# Side-chain replacements in a minibinder against an ArsR-type protein

The surface covered by the binder is largely helical, with hydrophobic side chains bordered by charged ones. It belongs to an HTH ArsR-type domain-containing protein from unclassified Deltaproteobacteria, and the sequence shown may be a single domain of that protein. The binder is a 77-residue, three-helix minibinder.

Target sequence: MSDEICAPNEEKLSHDVAASTVFAAATLFRALADPGRLETLLLLRQREVCVGDLAVALDEKVSTVSQRLRWLRSDGLVDRQRRGKHVYYRFADAHVEALMEIALEHVSEERGHNDVAAQEAYDA

Starting binder: SRPFTEDERRAIIELAFSAQRYILRKAIAAGRLSERDRSFVQLFYAVARRMSRGNPELEREFREGAAEVARLLARVQ

The predicted pose of the binder on its target:
Amino acid sequence: MSDEICAPNEEKLSHDVAASTVFAAATLFRALADPGRLETLLLLRQREVCVGDLAVALDEKVSTVSQRLRWLRSDGLVDRQRRGKHVYYRFADAHVEALMEIALEHVSEERGHNDVAAQEAYDA
Amino acid sequence: SRPFTEDERRAIIELAFSAQRYILRKAIAAGRLSERDRSFVQLFYAVARRMSRGNPELEREFREGAAEVARLLARVQ
């Protein structure tokens, strides 16, 4: 027996969002909750990066970074691109990149834990 | 990719509502909610709703977050 239908306080805030988009967004949020994955994704904002350069930048073993990249790739967040003899990692697509930018805007402003009324980056 | 654990679902719900509140508070201060930001609020709401299903405690957390978002959204209209 479902008695929660049409509850007076039920909010009609929904959109006809595709299930795959909901899943992708949830997967991104899961990655952001992990410090190592977050730091890796922050570096990929700058450019495509090979695993060796990521390991140096993160001050971690190549094996550790490789495993993390495999998990991010299996979650559909990053992709591999062969350029000549080298393999580079990047965001899987423009949608993941856009979601990342919005999520990181909030995190980047957490320095003071203040509510921000004005936003200059909004106009750039 | 693997299913979400209950701990992951809780974290996702919390982050999704935190992001919605952040967007809406900025919109209240600015006096407008852009179509792009409205679309993100709707997406994050759908994410939180999906993550809460099937667990009574998470469903309660979802209802509480949704009520706060509704109040904030009303202030931009």
């Amino acid at each position: 027996m479902s008695d929660e239908i049409c509850a007076p306080n039920e909010e009609k805030l929904s959109h006809d969002v595709a299930a795959s988009t909901v899943f992708a967004a949830a997967t991104l949020f899961r990655a952001l909750a992990d410090p190592g994955r977050l730091e890796t994704l922050l570096l990929l904002r700058q450019r495509e990066v090979c695993v060796g350069d990521l390991a140096v930048a993160l001050d971690e073993k190549v094996s550790t970074v490789s495993q993390r990249l495999r998990w991010l790739r299996s979650d559909g967040l990053v992709d591999r691109q062969r350029r000549g003899k080298h393999v580079y990692y990047r965001f899987a697509d423009a949608h993941v990149e856009a979601l990342m930018e919005i999520a990181l805007e909030h995190v980047s402003e957490e320095r003071g834990h203040n509510d921000v009324a004005a936003q200059e980056a909004y106009d750039a | 990719s693997r299913p979400f654990t209950e701990d992951e679902r809780r974290a996702i719900i919390e982050l999704a509502f935190s992001a919605q509140r952040y967007i809406l508070r900025k919109a209240i201060a600015a006096g407008r909610l852009s179509e792009r930001d409205r679309s993100f609020v709707q997406l994050f709401y759908a994410v939180a709703r999906r993550m809460s299903r099937g667990n009574p405690e998470l469903e309660r957390e979802f209802r509480e977050g949704a009520a706060e978002v509704a109040r904030l959204l009303a202030r931009v209209q």

At the outset, the binder spans the target helix running from Thr21 to Arg30, a second helical patch around Leu99, Ile102 and His106, and the outlying Leu13. All structures and binding outcomes here are computed, and none has been tested experimentally. Every replacement is in the binder, and each design is compared with the running best, initially the starting binder.

## 1. p.Tyr45Phe and p.Val47Ile

The predicted outcome of p.Tyr45Phe with p.Val47Ile is a loss of binding to the target. Both sit in helix 2, where Tyr45 rests on target Leu13 and Val47 on target Val22 and Ala26. The variant has no reliable bound pose, so the lost hydroxyl and the added bulk cannot be judged separately. The starting binder is kept.

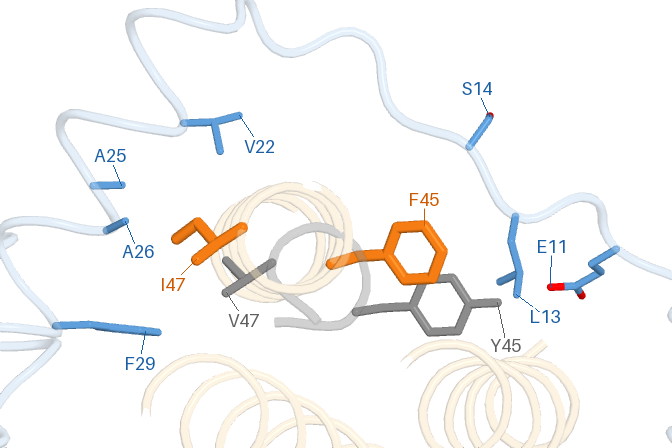
Replacements p.Tyr45Phe and p.Val47Ile near target Leu13, Val22 and Ala26, with old side chains in gray, new ones in orange and target residues in blue. In every panel, a dashed line is a polar contact in that particular model; the text goes by what most predictions agree on, which may be fewer bonds.

## 2. p.Leu43Val

If p.Leu43Val is made, binding to the target is likely to be poorer. Leu43, in helix 2, lies against target Thr21 and Ala25, whereas the valine variant cannot be placed with confidence. A shorter, β-branched side chain may fail to reach these small residues. Leucine stays.

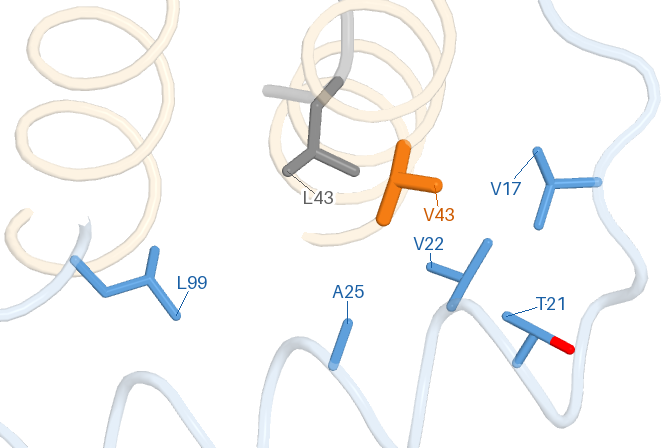
Replacement p.Leu43Val beside target Thr21, Val22 and Ala25.

## 3. p.Phe4Asn

Note: p.Phe4Asn is expected to weaken the complex with the target. Phe4, in the N-terminal loop, covers target Phe23, Ala26 and Arg30. With asparagine the binding mode becomes uncertain, plausibly because a small amide cannot stand in for a broad aromatic face. The replacement is dropped.

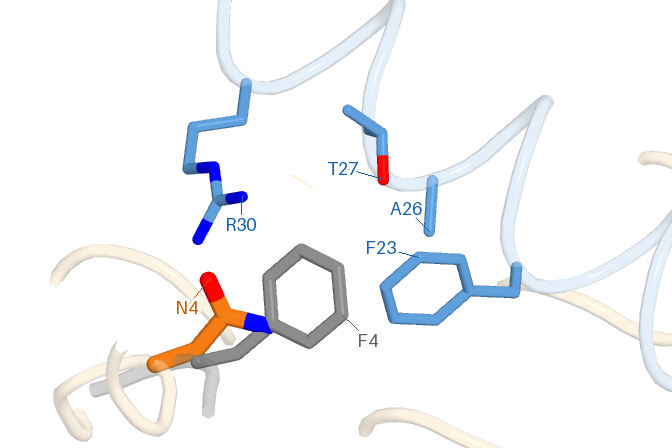
Replacement p.Phe4Asn, laid onto the earlier design's pose, near target Phe23, Ala26 and Arg30.

## 4. p.Phe4Met and p.Leu15Ala

Together, p.Phe4Met and p.Leu15Ala likely make the binder looser than the running best. Methionine removes the ring that meets target Phe23, Ala26 and Arg30, while alanine shortens a helix 1 side chain touching target Phe29. No dependable pose emerges. Either change could reduce nonpolar contact, and neither is kept.

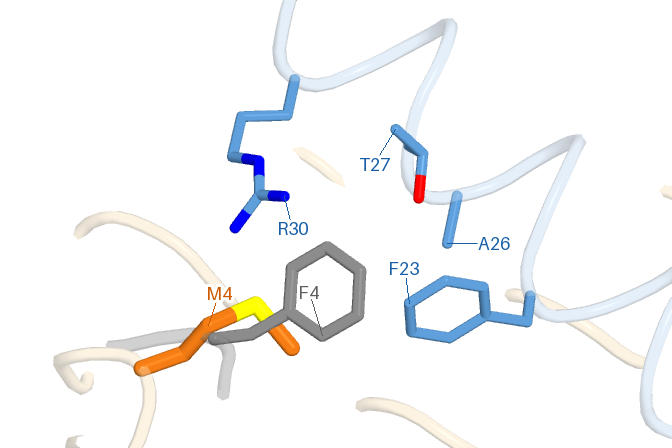
Replacement p.Phe4Met, superposed on the earlier design's pose, near target Phe23, Ala26 and Arg30.

## 5. p.Ile12Glu

The computed outcome of p.Ile12Glu is a loss of binding. Ile12, in helix 1, sits on target Ala26 and Phe29, and the glutamate variant settles into no clear position. Burying a carboxylate against these nonpolar residues is probably costly, even with target Arg30 nearby. Isoleucine is retained.

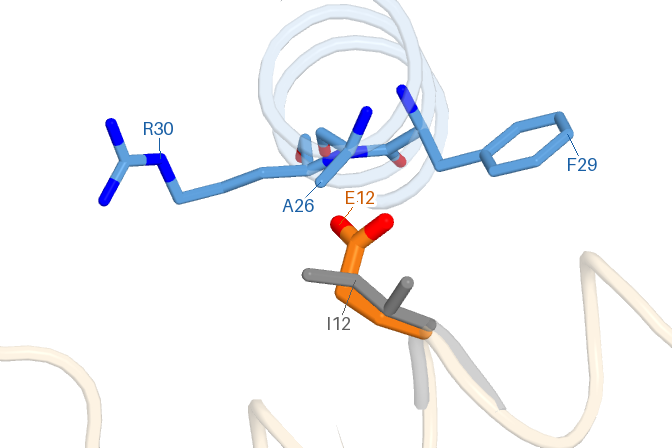
Replacement p.Ile12Glu, laid onto the earlier design's pose, beside target Ala26, Phe29 and Arg30.

## 6. p.Arg36Glu and p.Val47Ala

If p.Arg36Glu and p.Val47Ala are made, binding is likely to be poorer. Arg36, in helix 2, has no stable target contact, while Val47 meets target Val22 and Ala26. The resulting complex is poorly defined. Alanine may leave a gap, but the accompanying charge reversal cannot be excluded as a cause. Both are discarded.

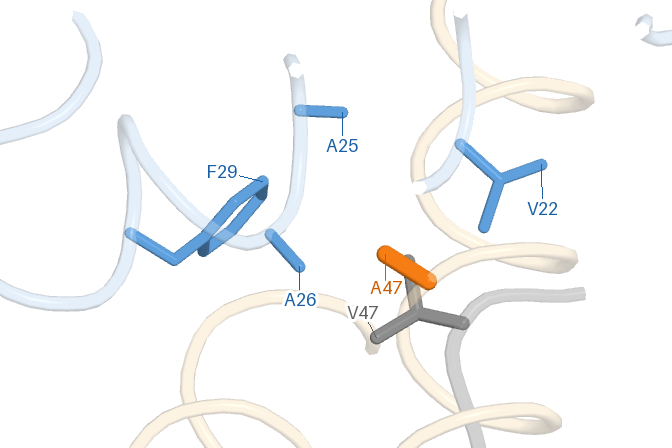
Replacement p.Val47Ala near target Val22, Ala25, Ala26 and Phe29.

## 7. p.Leu73Thr

Note: p.Leu73Thr is expected to weaken the complex. Leu73 is the starting binder's link from helix 3 to the target, through target Leu13. Threonine is shorter and more polar, and presumably a worse partner for leucine, although the variant gives no trustworthy pose to check. Leu73 remains.

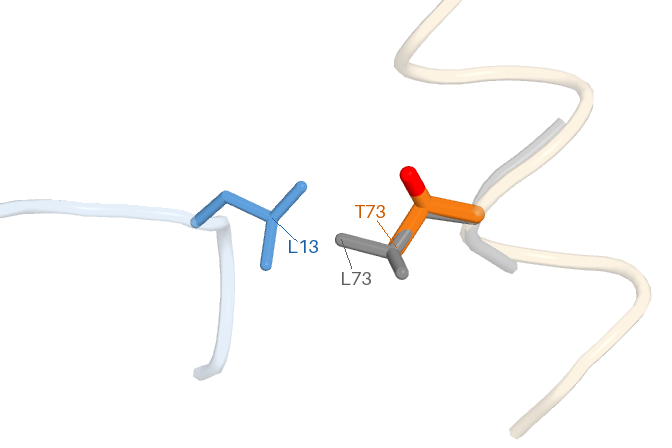
Replacement p.Leu73Thr next to target Leu13.

## 8. p.Gln42Asn

Relative to the running best, p.Gln42Asn likely gives a looser binder. Gln42, in helix 2, only grazes target Ser14 and His15, yet the asparagine variant lacks a convincing bound arrangement. Such faint contacts do not explain the result, though asparagine's lower helix propensity might contribute. Glutamine is kept.

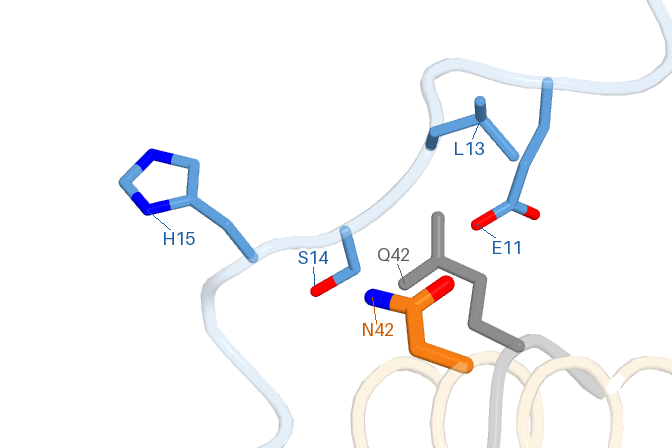
Replacement p.Gln42Asn near target Leu13, Ser14 and His15.

## 9. p.Ile12His and p.Arg36Gln

The modelled outcome of p.Ile12His with p.Arg36Gln is a loss of binding, and the pose is unresolved. Histidine brings a polar ring to the site facing target Ala26 and Phe29, whereas Arg36 has no steady contact to lose. Position 12 is the likelier cause, but this design does not isolate it. Neither replacement is adopted.

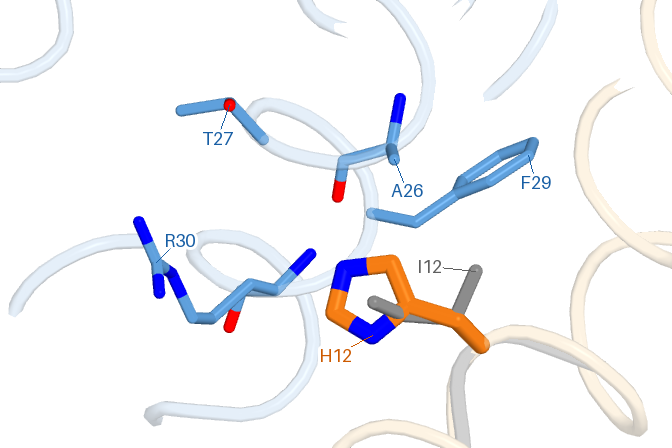
Replacement p.Ile12His, superposed on the earlier design's pose, near target Ala26, Phe29 and Arg30.

## 10. p.Ile12Arg

If p.Ile12Arg is made, binding is likely to be poorer. Isoleucine's fit against target Ala26 and Phe29 gives way to an uncertain placement of the binder. Since both charges fare badly here, the site appears to favor a compact nonpolar side chain. Ile12 stays.

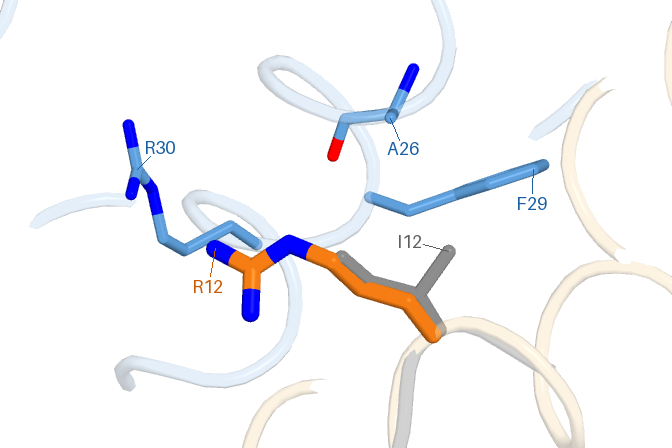
Replacement p.Ile12Arg, laid onto the earlier design's pose, beside target Ala26, Phe29 and Arg30.

## 11. p.Leu43His

Note: p.Leu43His is expected to weaken the complex. A polar ring replaces the leucine that meets target Thr21 and Ala25, and no reliable docking results. Taken with the valine variant, this suggests that both reach and aliphatic character matter. The starting binder remains the running best.

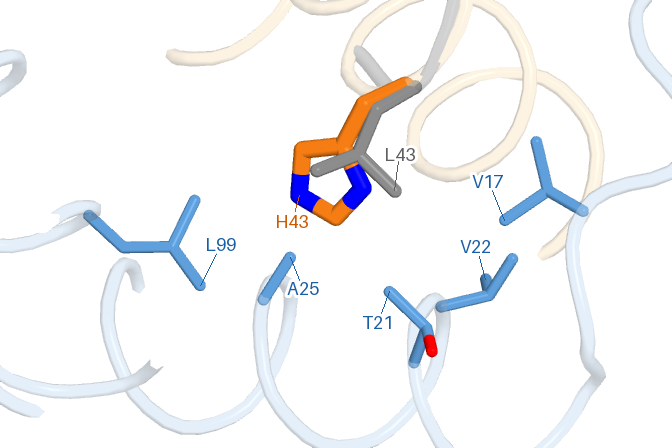
Replacement p.Leu43His, superposed on the earlier design's pose, near target Thr21, Val22 and Ala25.

## 12. p.Ala19Leu

Replacement p.Ala19Leu likely makes the binder far tighter than the running best. Ala19, in helix 1, makes no lasting contact, whereas leucine reaches target Phe29, Ala103 and His106. It appears to fill vacant space between two target helices, joining separate patches into a continuous hydrophobic interface. This design becomes the running best.

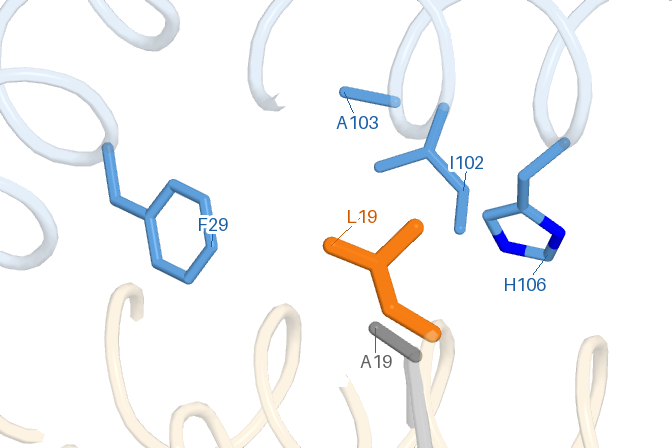
Replacement p.Ala19Leu among target Phe29, Ile102, Ala103 and His106.

## 13. p.Glu35Gln and p.Arg50Phe

The predicted outcome of p.Glu35Gln with p.Arg50Phe is no real change in binding. Both lie in helix 2. Position 35 has no steady target contact before or after, and Phe50 leans on target Val22 just as Arg50 does. The ring may simply substitute for arginine's aliphatic stem. The pair is not carried forward.

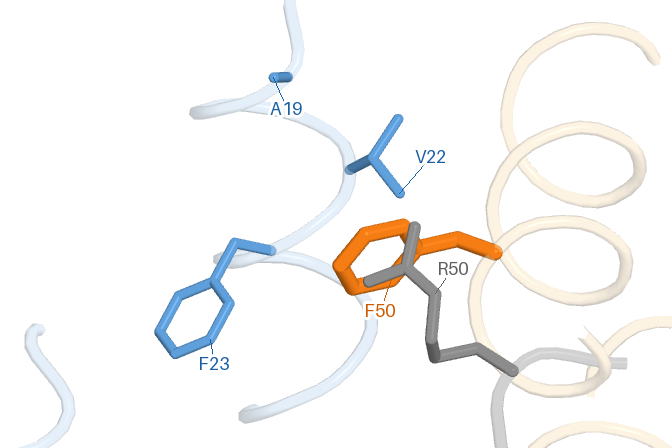
Replacement p.Arg50Phe near target Ala19, Val22 and Phe23.

## 14. p.Tyr22Gly

If p.Tyr22Gly is made, binding is likely to be better. Tyr22, in helix 1, presses on target Glu105, His106 and Glu109, while glycine only brushes His106, Glu109 and Glu110. Elsewhere, binder Arg25 gains a salt bridge to target Glu110, and binder Phe40 loses contact with target Ala98. Removing the ring may let the helix settle against this acidic edge, outweighing glycine's usual cost to helix stability. The running best now carries Leu19 and Gly22.

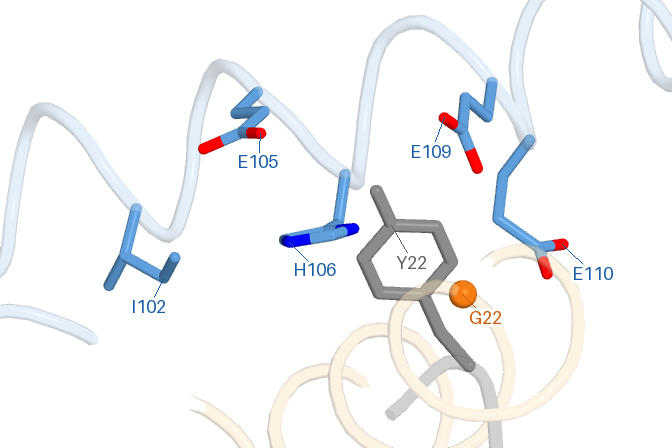
Replacement p.Tyr22Gly opposite target Glu105, His106, Glu109 and Glu110.

## 15. p.Ala70Leu

Note: p.Ala70Leu is expected to leave the complex essentially unchanged. Ala70, in helix 3, has no consistent target contact, and leucine adds one with target Leu13. Binder Arg2 also comes close to the like-charged target Arg37. The new packing may be too peripheral to matter, or may be offset by repulsion. The running best stands.

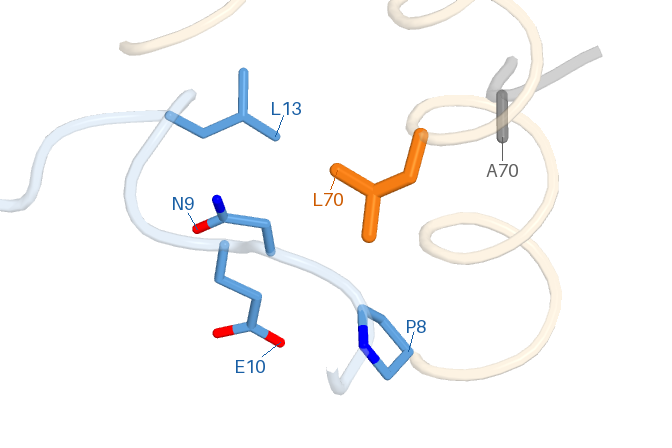
Replacement p.Ala70Leu near target Asn9, Glu10 and Leu13.

## 16. p.Ile12Tyr and p.Ile23Thr

Combined, p.Ile12Tyr and p.Ile23Thr likely make the binder much looser than the running best. In that design, helix 1 holds Ile12 against target Ala26, Phe29 and Arg30, and Ile23 against target His106. The variant has no credible pose. Tyrosine may crowd the first site and threonine may cover the second poorly, but their shares are unknown. Both isoleucines are retained.

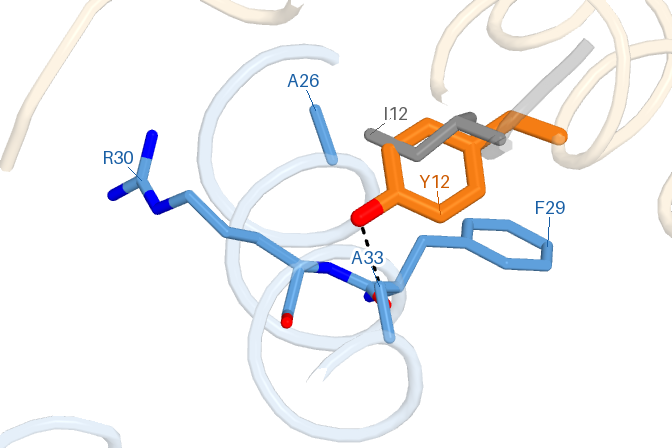
Replacement p.Ile12Tyr beside target Ala26, Phe29, Arg30 and Ala33.

## 17. p.Leu15Ile and p.Ala70Leu

The computed outcome of p.Leu15Ile with p.Ala70Leu is a gain in binding. Position 15 keeps target Phe29 and trades target Leu32 for Ala33. Leu70 reaches target Asn9, Glu10 and Leu13, which alanine does not, and binder Leu73 regains contact with Leu13. Because p.Ala70Leu alone changes little, the gain probably reflects isoleucine's shape or the two acting together. Both enter the running best.

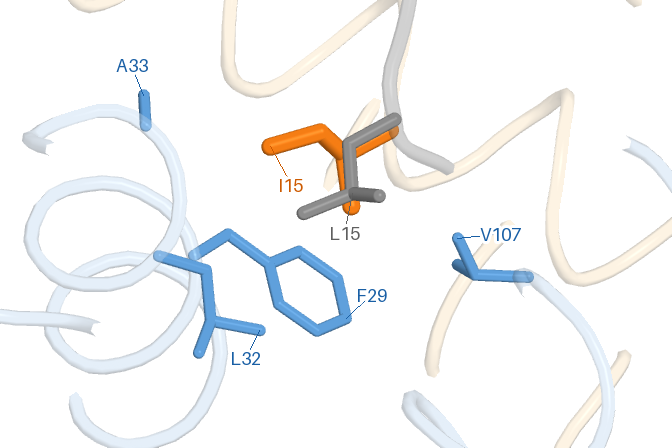
Replacement p.Leu15Ile near target Phe29, Leu32, Ala33 and Val107.

## 18. p.Tyr45Lys

If p.Tyr45Lys is made, binding is likely to be much poorer. Tyr45 lies across target Glu10 and Leu13, whereas lysine makes only glancing contact with Glu10 despite its opposite charge. Binder Gln42 and Leu73 lose target Leu13, and binder Arg50 loses target Val22, although binder Lys26 gains contact with target Glu109. Tyrosine seems to brace the packing around Leu13, and it is kept.

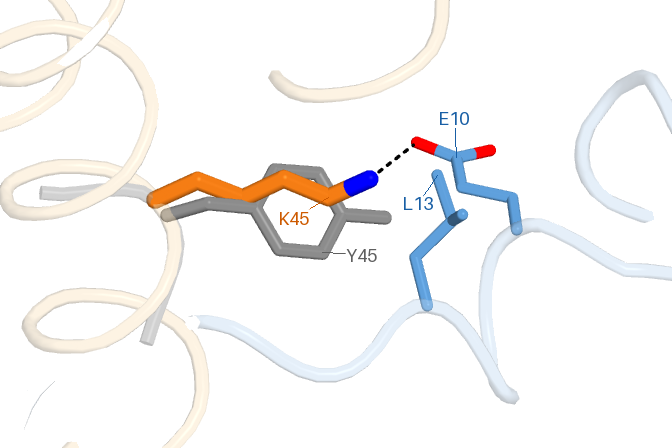
Replacement p.Tyr45Lys beside target Glu10 and Leu13.

## 19. p.Ala46Tyr

Note: p.Ala46Tyr is expected to weaken the complex. Ala46, in helix 2, lies just within reach of target Val22. Tyrosine contacts target Leu13 and Val17 and forms a hydrogen bond to the Leu13 backbone. These added contacts do not explain the decline, though the ring could strain the adjoining target loop. Alanine stays.

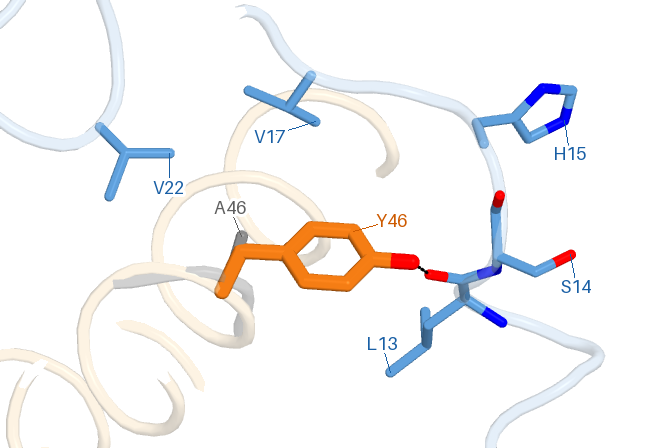
Replacement p.Ala46Tyr near target Leu13, Ser14, Val17 and Val22.

## The final binder

Design 17 is the best overall, carrying p.Leu15Ile, p.Ala19Leu, p.Tyr22Gly and p.Ala70Leu. It is predicted to bind far better than the starting binder, with a confidently modelled interface.

Final sequence: SRPFTEDERRAIIEIAFSLQRGILRKAIAAGRLSERDRSFVQLFYAVARRMSRGNPELEREFREGAAEVLRLLARVQ

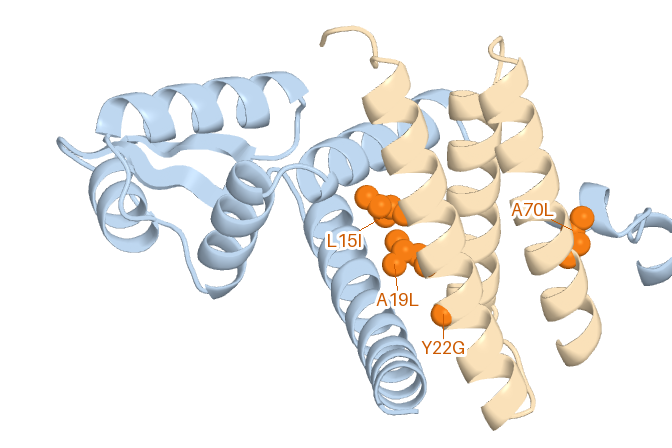
The whole final complex, with the target in pale blue, the binder in pale orange and side chains that differ from the start as orange spheres.

## What this target wants from a binder

The predictions favor a hydrophobic core around target Phe29, built from binder Ile12, Ile15, Ala16, Leu19, Phe44 and Val47. Leucine at position 19, which also reaches target Ala103 and Val107, gives the largest predicted gain. Flanking this core, the favored binder residues are an aromatic Phe4 over target Phe23 and an aliphatic Leu43 over target Thr21 and Ala25. Binder Phe40 and Phe44 cover target Leu99 and Ile102, though neither is varied here.

Around target Leu13, the predictions favor binder Tyr45 and Leu73, with Leu70 adding contact but no clear benefit alone. At the target's acidic edge, they favor glycine over tyrosine at binder position 22. Binder Arg25, Lys26 and Arg49 form modelled salt bridges with target Glu110, Glu105 and Glu10, respectively, and binder Glu8 pairs with target Arg30.

They disfavor charge at binder position 12, small polar residues at 4 and 73, valine or histidine at 43, asparagine at 42, lysine at 45 and tyrosine at 46. Added bulk is favored where it appears to fill the central hydrophobic gap, while extra contacts at the rim do not reliably improve predicted binding.